Client: The target is a DUF3572 domain-containing protein from Rhodospirillales.

Target sequence: MTPESAETVALKALAFIAADSDELERLLARTGLTPETLRSQAGDPALLGGVLDFLLEQDDRLLAFCQDAGLAPEETTRARSRLPGGAGEMVLP

Starting minibinder: MKRKEGMSLEEVFRVLKYNLGLRGDLYIPIARLVRRLIRRAKGDPKRDERYLRELEEFAESLIENFVRIVEEELSEEERREFIEEVEREAQ

Modelled complex:
């Protein structure tokens, strides 16, 4: 998988979340991102990695996304590993 | 409201002037990024036609979702104004 494919998966994930106001609110609460940051930096690979982390934290959320996008769950995990923060940047423990 | 034939993502962005809430506002930067990816894929010597088709289908779904969000977020009067702007820009 190329970095461009990982970006595409993450953009699909963000669009999936943005289509549902409840999920979008949960994303903001979970990540600490502000609406301004999401609007201005949606293309930032570190932000996109955090979006995938949000999906990967809950099996039902991940499965719903994968069904919507026509992806295997393994593709989502692989995309996450290709984006910054796989070593903890967006999920600062 | 239905997607207008011939309307590009750029045309949709030009007519979007409303405070649509975060849901609507996010579709603009996402669509710009998808457009960049489409341009890059078309220019790639190792062009992957399946990947390009998937990107183009995603761009179409973004427009459809954006239209739905506009219908949900806007009052009836605001929707009429938005539709008039979109039709004007599509000429």
């Amino acid at each position: 998988m190329t970095p461009e494919s990982a970006e595409t998966v993450a953009l699909k994930a963000l669009a999936f979340i943005a289509a549902d106001s409840d999920e979008l609110e949960r994303l903001l609460a979970r990540t600490g991102l502000t609406p301004e940051t999401l609007r201005s930096q949606a293309g930032d690979p570190a932000l996109l990695g955090g979006v995938l982390d949000f999906l990967l934290e809950q099996d039902d959320r991940l499965l719903a996304f994968c069904q919507d996008a026509g992806l295997a769950p393994e593709e989502t995990t692989r995309a996450r590993s290709r984006l910054p923060g796989g070593a903890g940047e967006m999920v600062l423990p | 409201m239905k997607r207008k034939e011939g309307m590009s993502l750029e045309e949709v962005f030009r007519v979007l002037k409303y405070n649509l809430g975060l849901r609507g506002d996010l579709y603009i930067p996402i669509a710009r990024l998808v457009r960049r990816l489409i341009r890059r894929a078309k220019g790639d010597p190792k062009r992957d036609e399946r990947y390009l088709r998937e990107l183009e289908e995603f761009a179409e779904s973004l427009i459809e979702n954006f239209v739905r969000i506009v219908e949900e977020e806007l009052s009836e009067e605001e929707r009429r104004e938005f539709i008039e702007e979109v039709e004007r820009e599509a000429q």

Consultant: Every structure and binding effect discussed here is a computational prediction, not a measurement.

Client: Is the binder with R23->K + F58->M predicted to bind less well than the starting design?

Consultant: Yes, weaker binding is predicted. Binder R23 hydrogen-bonds to the backbone of target A18 and A19, while binder F58 rests against target L11, K12 and A15. The variant has no reliable placement, and either replacement could be responsible. The starting design remains the parent.

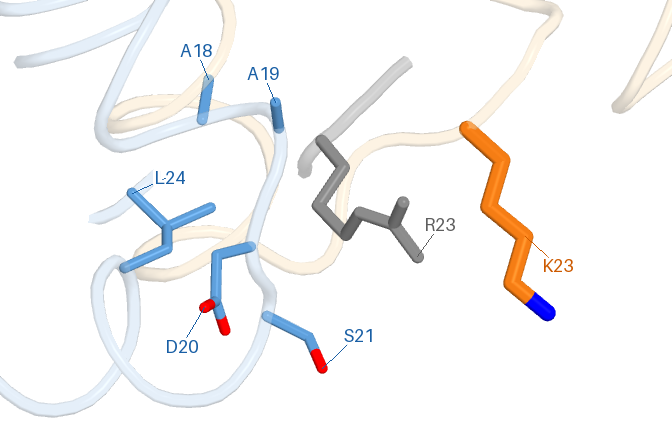
R23->K laid onto the parent's pose near target A18, A19 and L24, with the old side chain gray, the new orange and target residues blue. Only one of the repeated predictions is pictured each time, with dashes for its possible hydrogen bonds; the discussion ignores those that don't recur across predictions.

Client: Summarise the binding consequence of F58->E + I69->Y.

Consultant: Reduced predicted binding, with no dependable pose. Binder I69 only grazes target A18. Glutamate at 58 puts a charge where a ring covered target L11 and A15, plausibly a poor trade, though the tyrosine's share is unknown.

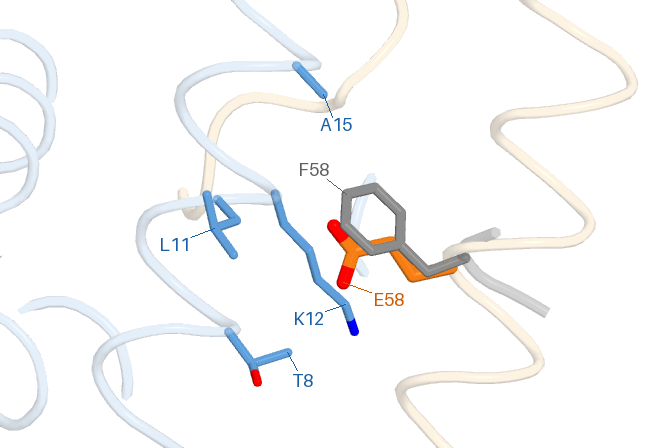
F58->E laid onto the parent's pose beside target T8, L11, K12 and A15.

Client: Does N19->R enhance predicted binding?

Consultant: No, it is predicted to reduce binding. N19, in the binder's first helix, has no lasting contact with the target, and the arginine variant cannot be placed with confidence. The contacts offer no explanation.

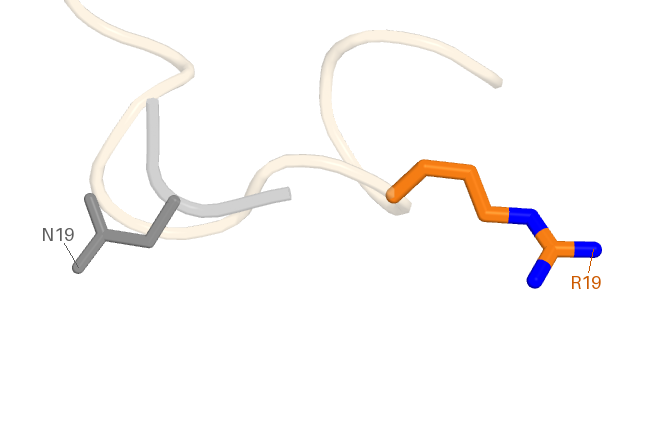
N19->R laid onto the parent's pose, with no target residue near enough to draw.

Client: In which direction does P29->I push binding?

Consultant: Sharply upward, in the prediction. In the binder's second helix, proline touches target R39 and A42. Isoleucine keeps only R39, and binder Y51 gains contact with target E4. Proline lacks the backbone hydrogen that helices use for bonding, so I infer that replacing it steadies this helix. This variant becomes the parent.

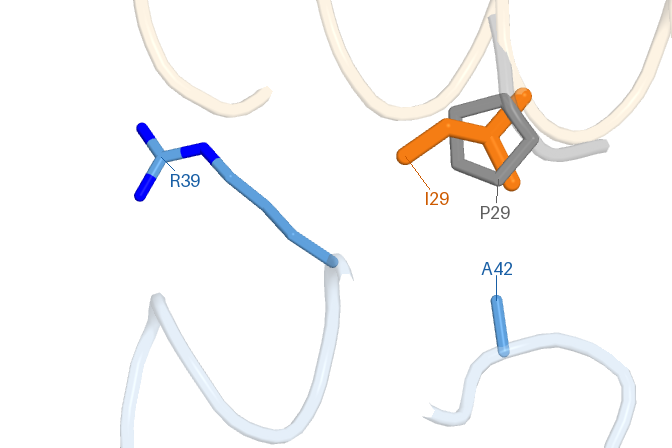
P29->I beside target R39 and A42.

Client: What would you expect L22->R to do to binding strength, if anything?

Consultant: It is predicted to weaken it greatly. Binder L22 nestles against target L24, P35 and R39, and the variant has no trustworthy pose. A positive charge likely suits neither that greasy patch nor the neighbouring arginine.

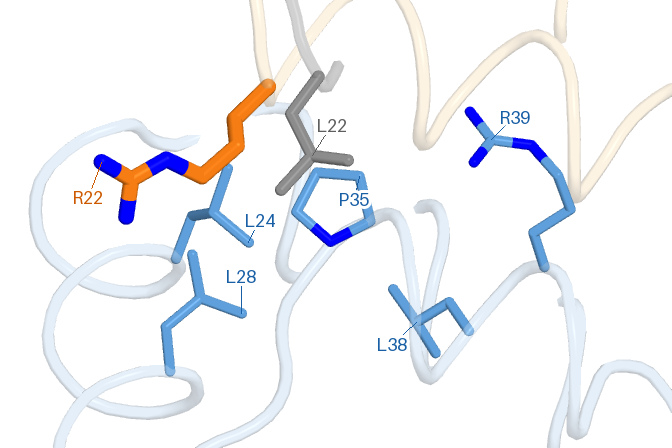
L22->R among target L24, L28, P35 and R39.

Client: Is the L37->R variant predicted to bind less well than the parent?

Consultant: No, better binding is predicted. The leucine, farther along the second helix, only brushes target L11. Arginine lies against target E7 and forms a salt bridge with it, apparently turning a marginal position into a useful one. The replacement is carried forward.

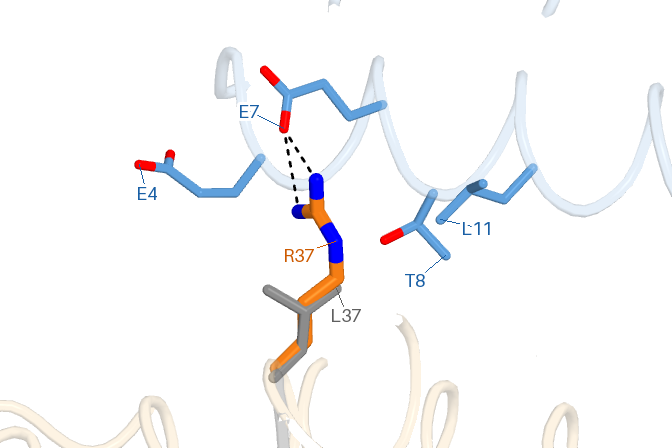
L37->R near target E7 and L11.

Client: Summarise what N65->R means for binding.

Consultant: Essentially unaltered predicted binding. N65, in the binder's third helix, has no stable contact, whereas arginine reaches target A19 and pairs with target D68. Exposure to water may offset that salt bridge's value. The parent stays.

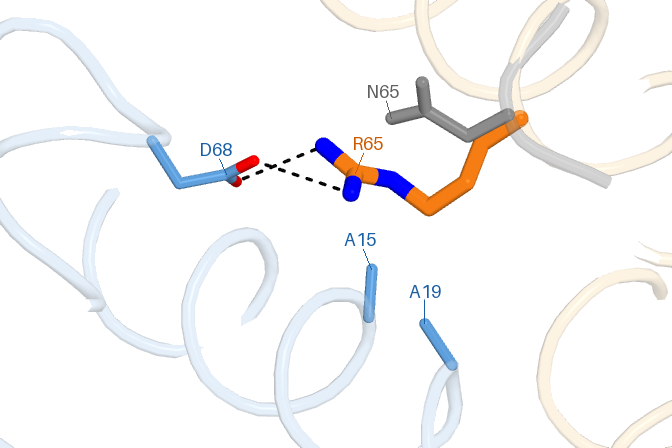
N65->R near target A19 and D68.

Client: Does L22->R enhance modelled binding in the present parent?

Consultant: No, the prediction is reduced binding. Arginine touches target L24, L28 and P35 but gives up R39. Binder R23 also loses its hydrogen bond to target A19, and binder L26 its contact with target L24, suggesting that the disturbance spreads to neighbours.

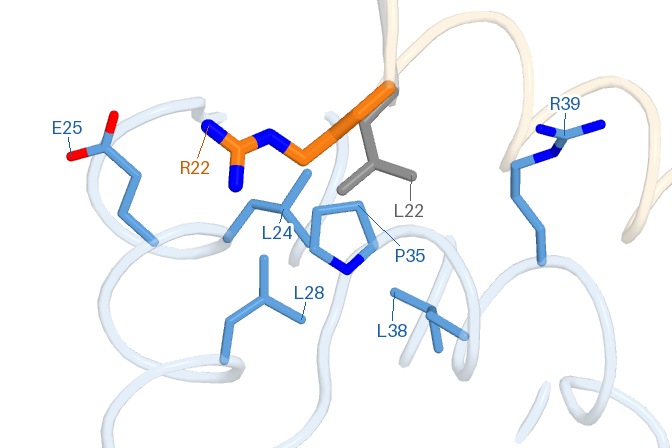
L22->R beside target L24, L28, P35 and R39.

Client: Which way does F13->Y + Y27->L push binding?

Consultant: Upward, as modelled. Binder position 13 has no persistent contact with either side chain. L27 still covers target A15 and A18, without tyrosine's hydrogen bond to the A15 backbone. Binder E54 gains contact with target T8, while binder Y51 loses its hydrogen bond there and binder L33 leaves target L11.

Leucine plausibly suits the small, nonpolar alanines, but the contacts do not clearly explain the gain, and neither replacement can be credited alone. Both enter the parent.

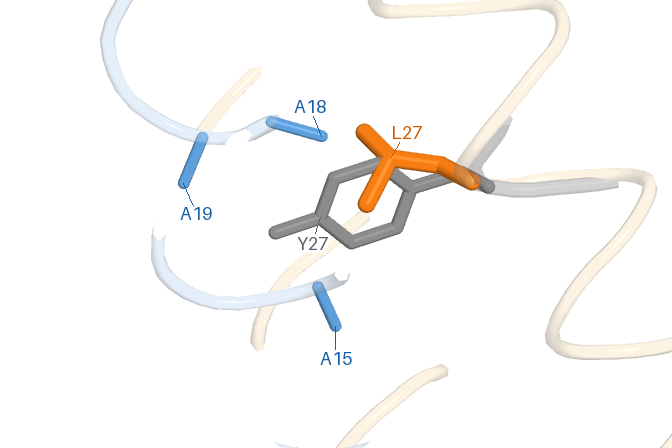
Y27->L against target A15, A18 and A19.

Client: What do you expect from F58->L?

Consultant: The prediction is weaker binding. Phenylalanine spans target L11 and K12, but leucine reaches only K12. Binder R37 also loses target L11, and binder E54 loses target T8. Being nonpolar seems insufficient here; the ring's breadth probably matters.

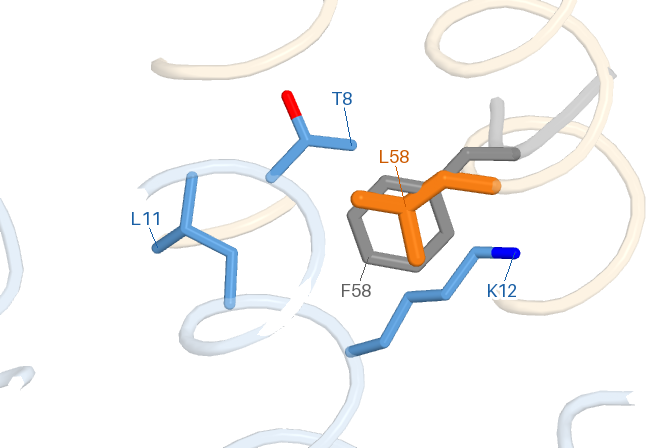
F58->L beside target T8, L11 and K12.

Client: Is weaker binding predicted for L22->R + R23->S?

Consultant: Yes, much weaker binding is predicted. Binder R22 forms a salt bridge with target E25 and keeps P35, but abandons L24 and R39. Serine at 23 retains the hydrogen bond to target A18 while losing A19, S21 and L24. Both positions thus let go of target L24, though this round cannot apportion the cost.

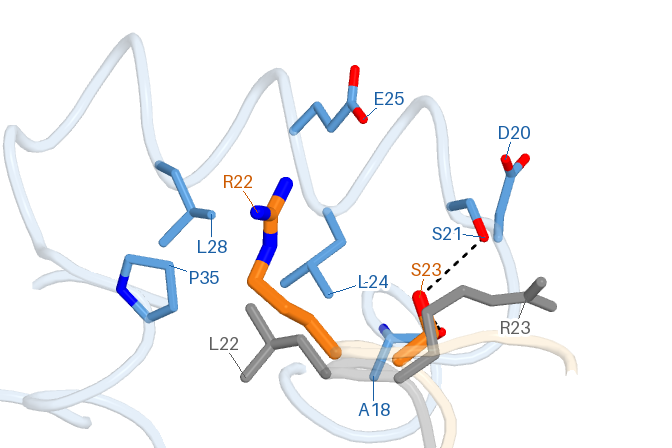
L22->R + R23->S near target A18, S21, L24, E25 and P35.

Client: Summarise the effect of L33->I on binding.

Consultant: Little change in computed binding. Isoleucine keeps leucine's contact with target A42 and adds L11. Binder F58 picks up target A15, while binder R37 loses L11. These similar nonpolar side chains look interchangeable here, and the parent keeps leucine.

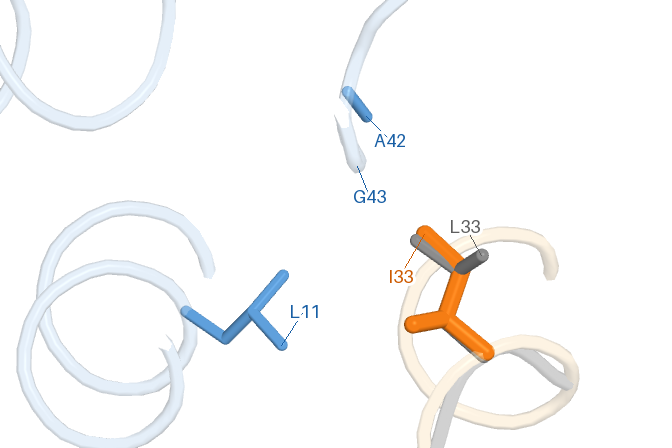
L33->I near target L11, A42 and G43.

Client: Does L22->R alone enhance this parent's computed binding?

Consultant: No, it greatly reduces predicted binding. Arginine again pairs with target E25 and touches P35, losing L24 and R39, while binder L26 gains target L14. So a large drop occurs even with binder R23 intact. The salt bridge apparently cannot repay the lost leucine packing.

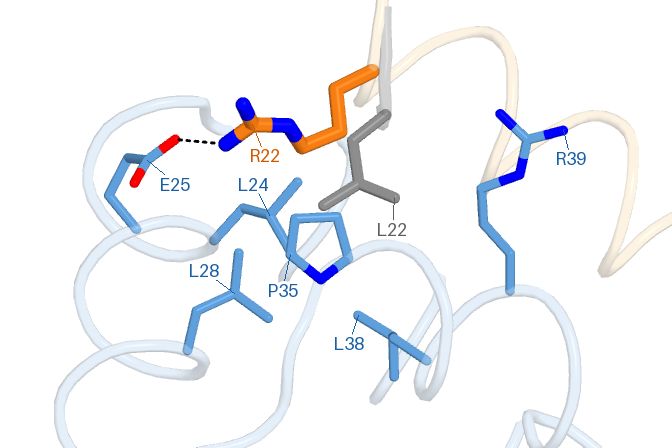
L22->R near target L24, E25, P35 and R39.

Client: In which direction does I30->V + Y51->N move binding?

Consultant: Nowhere much; predicted binding stays put. The smaller valine keeps target L14 but loses A15, which binder F58 now touches. Asparagine keeps target E4 and adds a hydrogen bond to T8, and binder D48 bonds to target T2. Gains and losses may cancel, and neither replacement is kept.

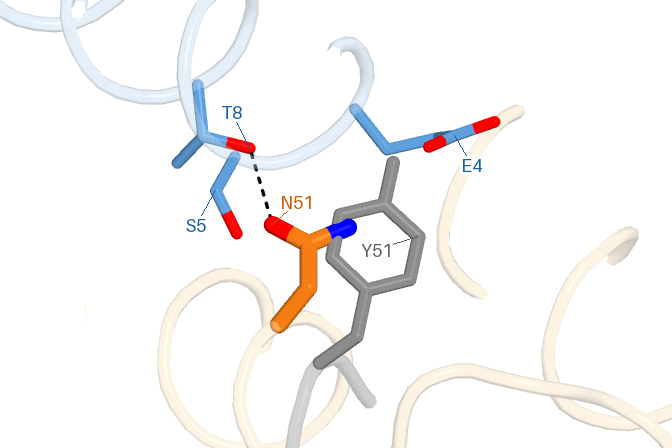
Y51->N beside target E4, S5 and T8.

Client: What would you expect E54->Y + F58->E to do?

Consultant: The pair is expected to weaken binding severely. Binder E54 hydrogen-bonds to target S5 and leans on T8, whereas tyrosine merely skims S5. Glutamate at 58 touches target T8 and forms a salt bridge with K12, but loses L11. That echoes the loss seen with leucine at 58, although the tyrosine may contribute too.

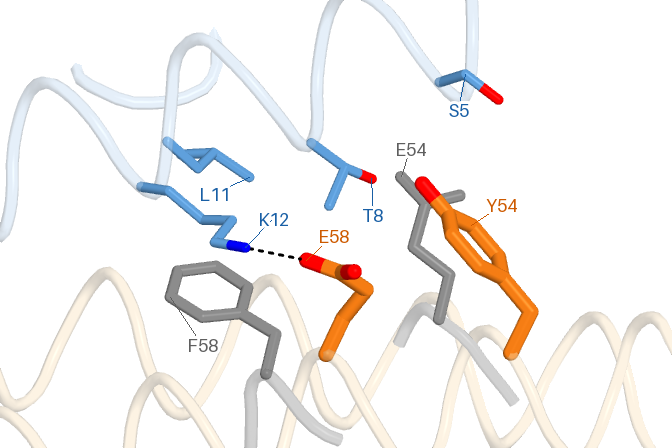
E54->Y + F58->E near target S5, T8, L11 and K12.

Client: Is the V15->E variant predicted to bind less well than the parent?

Consultant: Yes, weaker binding is predicted. Neither side chain at this first-helix position holds a contact with the target, though binder E54 slips off target T8. The contacts explain little; a charge here might unsettle the binder's own fold.

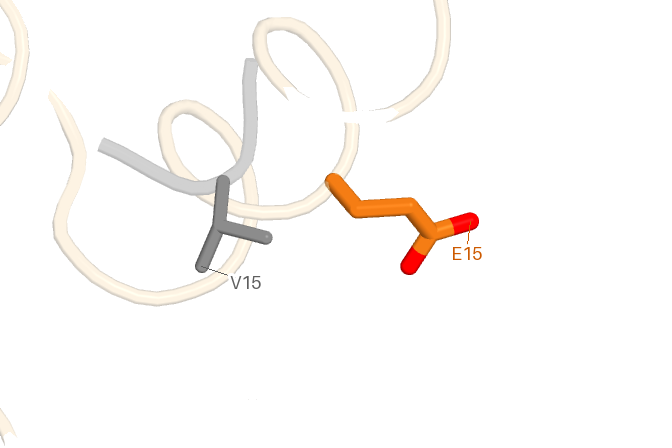
V15->E with the parent laid onto the new pose and no target residue near enough to draw.

Client: Summarise the consequence of E54->R.

Consultant: About the same predicted binding. Glutamate's contacts with target S5 and T8 disappear, and arginine makes no lasting ones, so they seem dispensable. This also points toward position 58 as the main problem in E54->Y + F58->E, without proving it. The parent is unchanged.

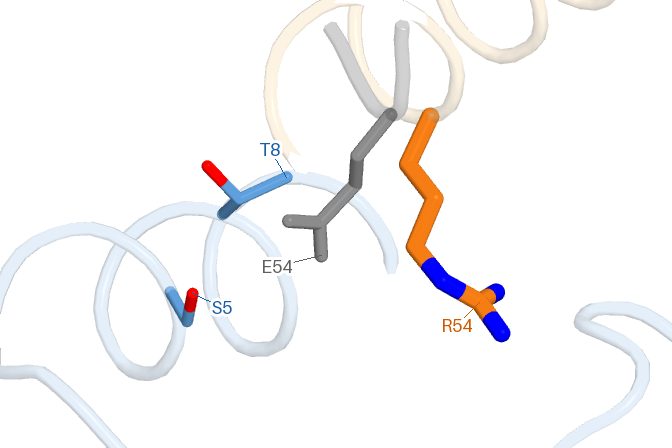
E54->R near target S5 and T8.

Client: Does Y51->E enhance predicted binding?

Consultant: No, modelled binding is reduced. Glutamate trades tyrosine's packing against target E4 for hydrogen bonds to T2 and S5, and binder E54 loses target T8. Since neutral asparagine is tolerated alongside I30->V, I suspect the negative charge near target E4.

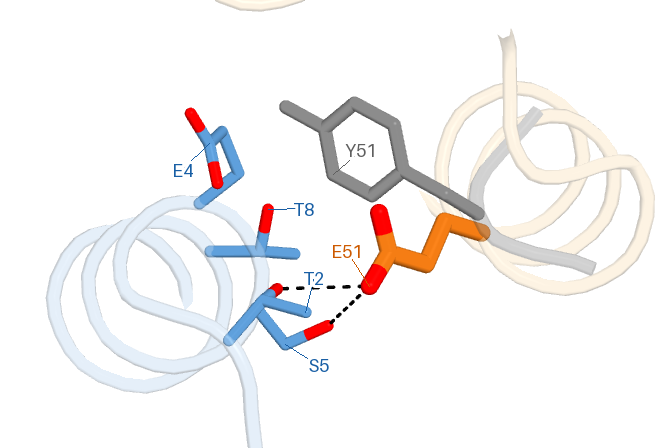
Y51->E among target T2, E4, S5 and T8.

Client: Which way does I30->W + R37->L push binding?

Consultant: Steeply downward, by prediction, and no credible pose emerges. Binder I30 fits against target L14 and A15, where tryptophan may be too bulky. Leucine at 37 cannot make the salt bridge with target E7 and undoes an earlier gain. Their separate costs are unresolved.

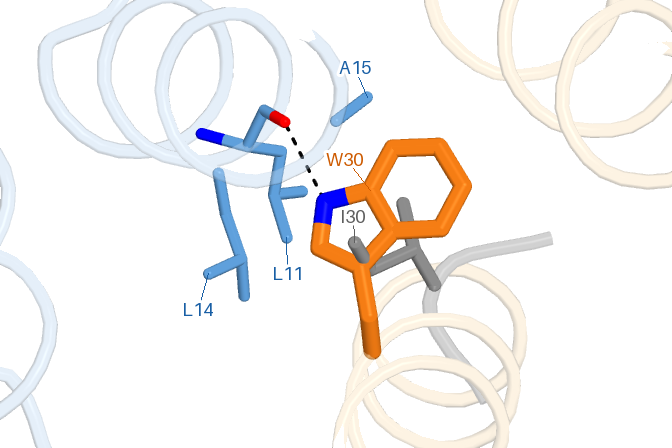
I30->W beside target L11, L14 and A15.

Client: Which design is best overall?

Consultant: The one carrying F13->Y + Y27->L + P29->I + L37->R. It is predicted to bind far better than the start, with a confidently modelled interface.

Final sequence: MKRKEGMSLEEVYRVLKYNLGLRGDLLIIIARLVRRRIRRAKGDPKRDERYLRELEEFAESLIENFVRIVEEELSEEERREFIEEVEREAQ

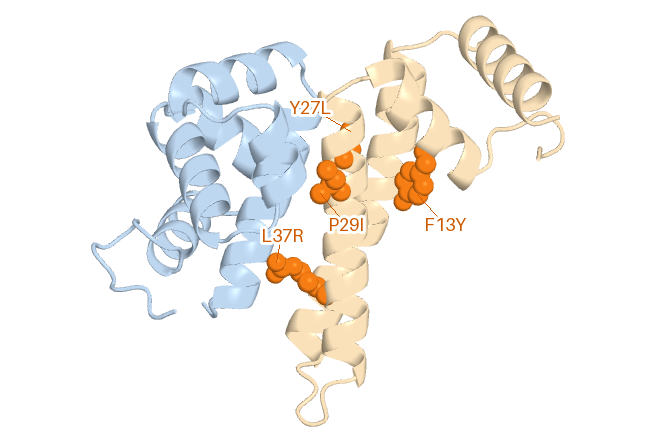
The final complex, with the target pale blue, the binder pale orange and side chains that differ from the start as orange spheres.

Client: What does this target want from a binder?

Consultant: The predictions favor nonpolar packing along the binder's second helix: leucine at 22 against target L24 and P35, leucines at 26 and 27 over target A18, and a modest branched side chain at 30 against target L14. Isoleucine outdoes proline at 29, and leucine or isoleucine serves at 33. From the third helix, they favor phenylalanine at 58 across target L11 and K12.

Polar contacts flank this core. Binder R37 pairs with target E7, with support from a single replacement. Binder R23 bonds to the backbone of target A18 and A19, and binder D25 pairs with target R39, though neither is varied alone. Positions 54 and 65 tolerate arginine without benefit.

The predictions disfavor arginine at 22, leucine at 58 and glutamate at 51, and, from paired replacements only, glutamate at 58 and tryptophan at 30. They also disfavor V15->E and N19->R, away from the interface. New salt bridges look most useful where they add to the nonpolar packing without displacing it.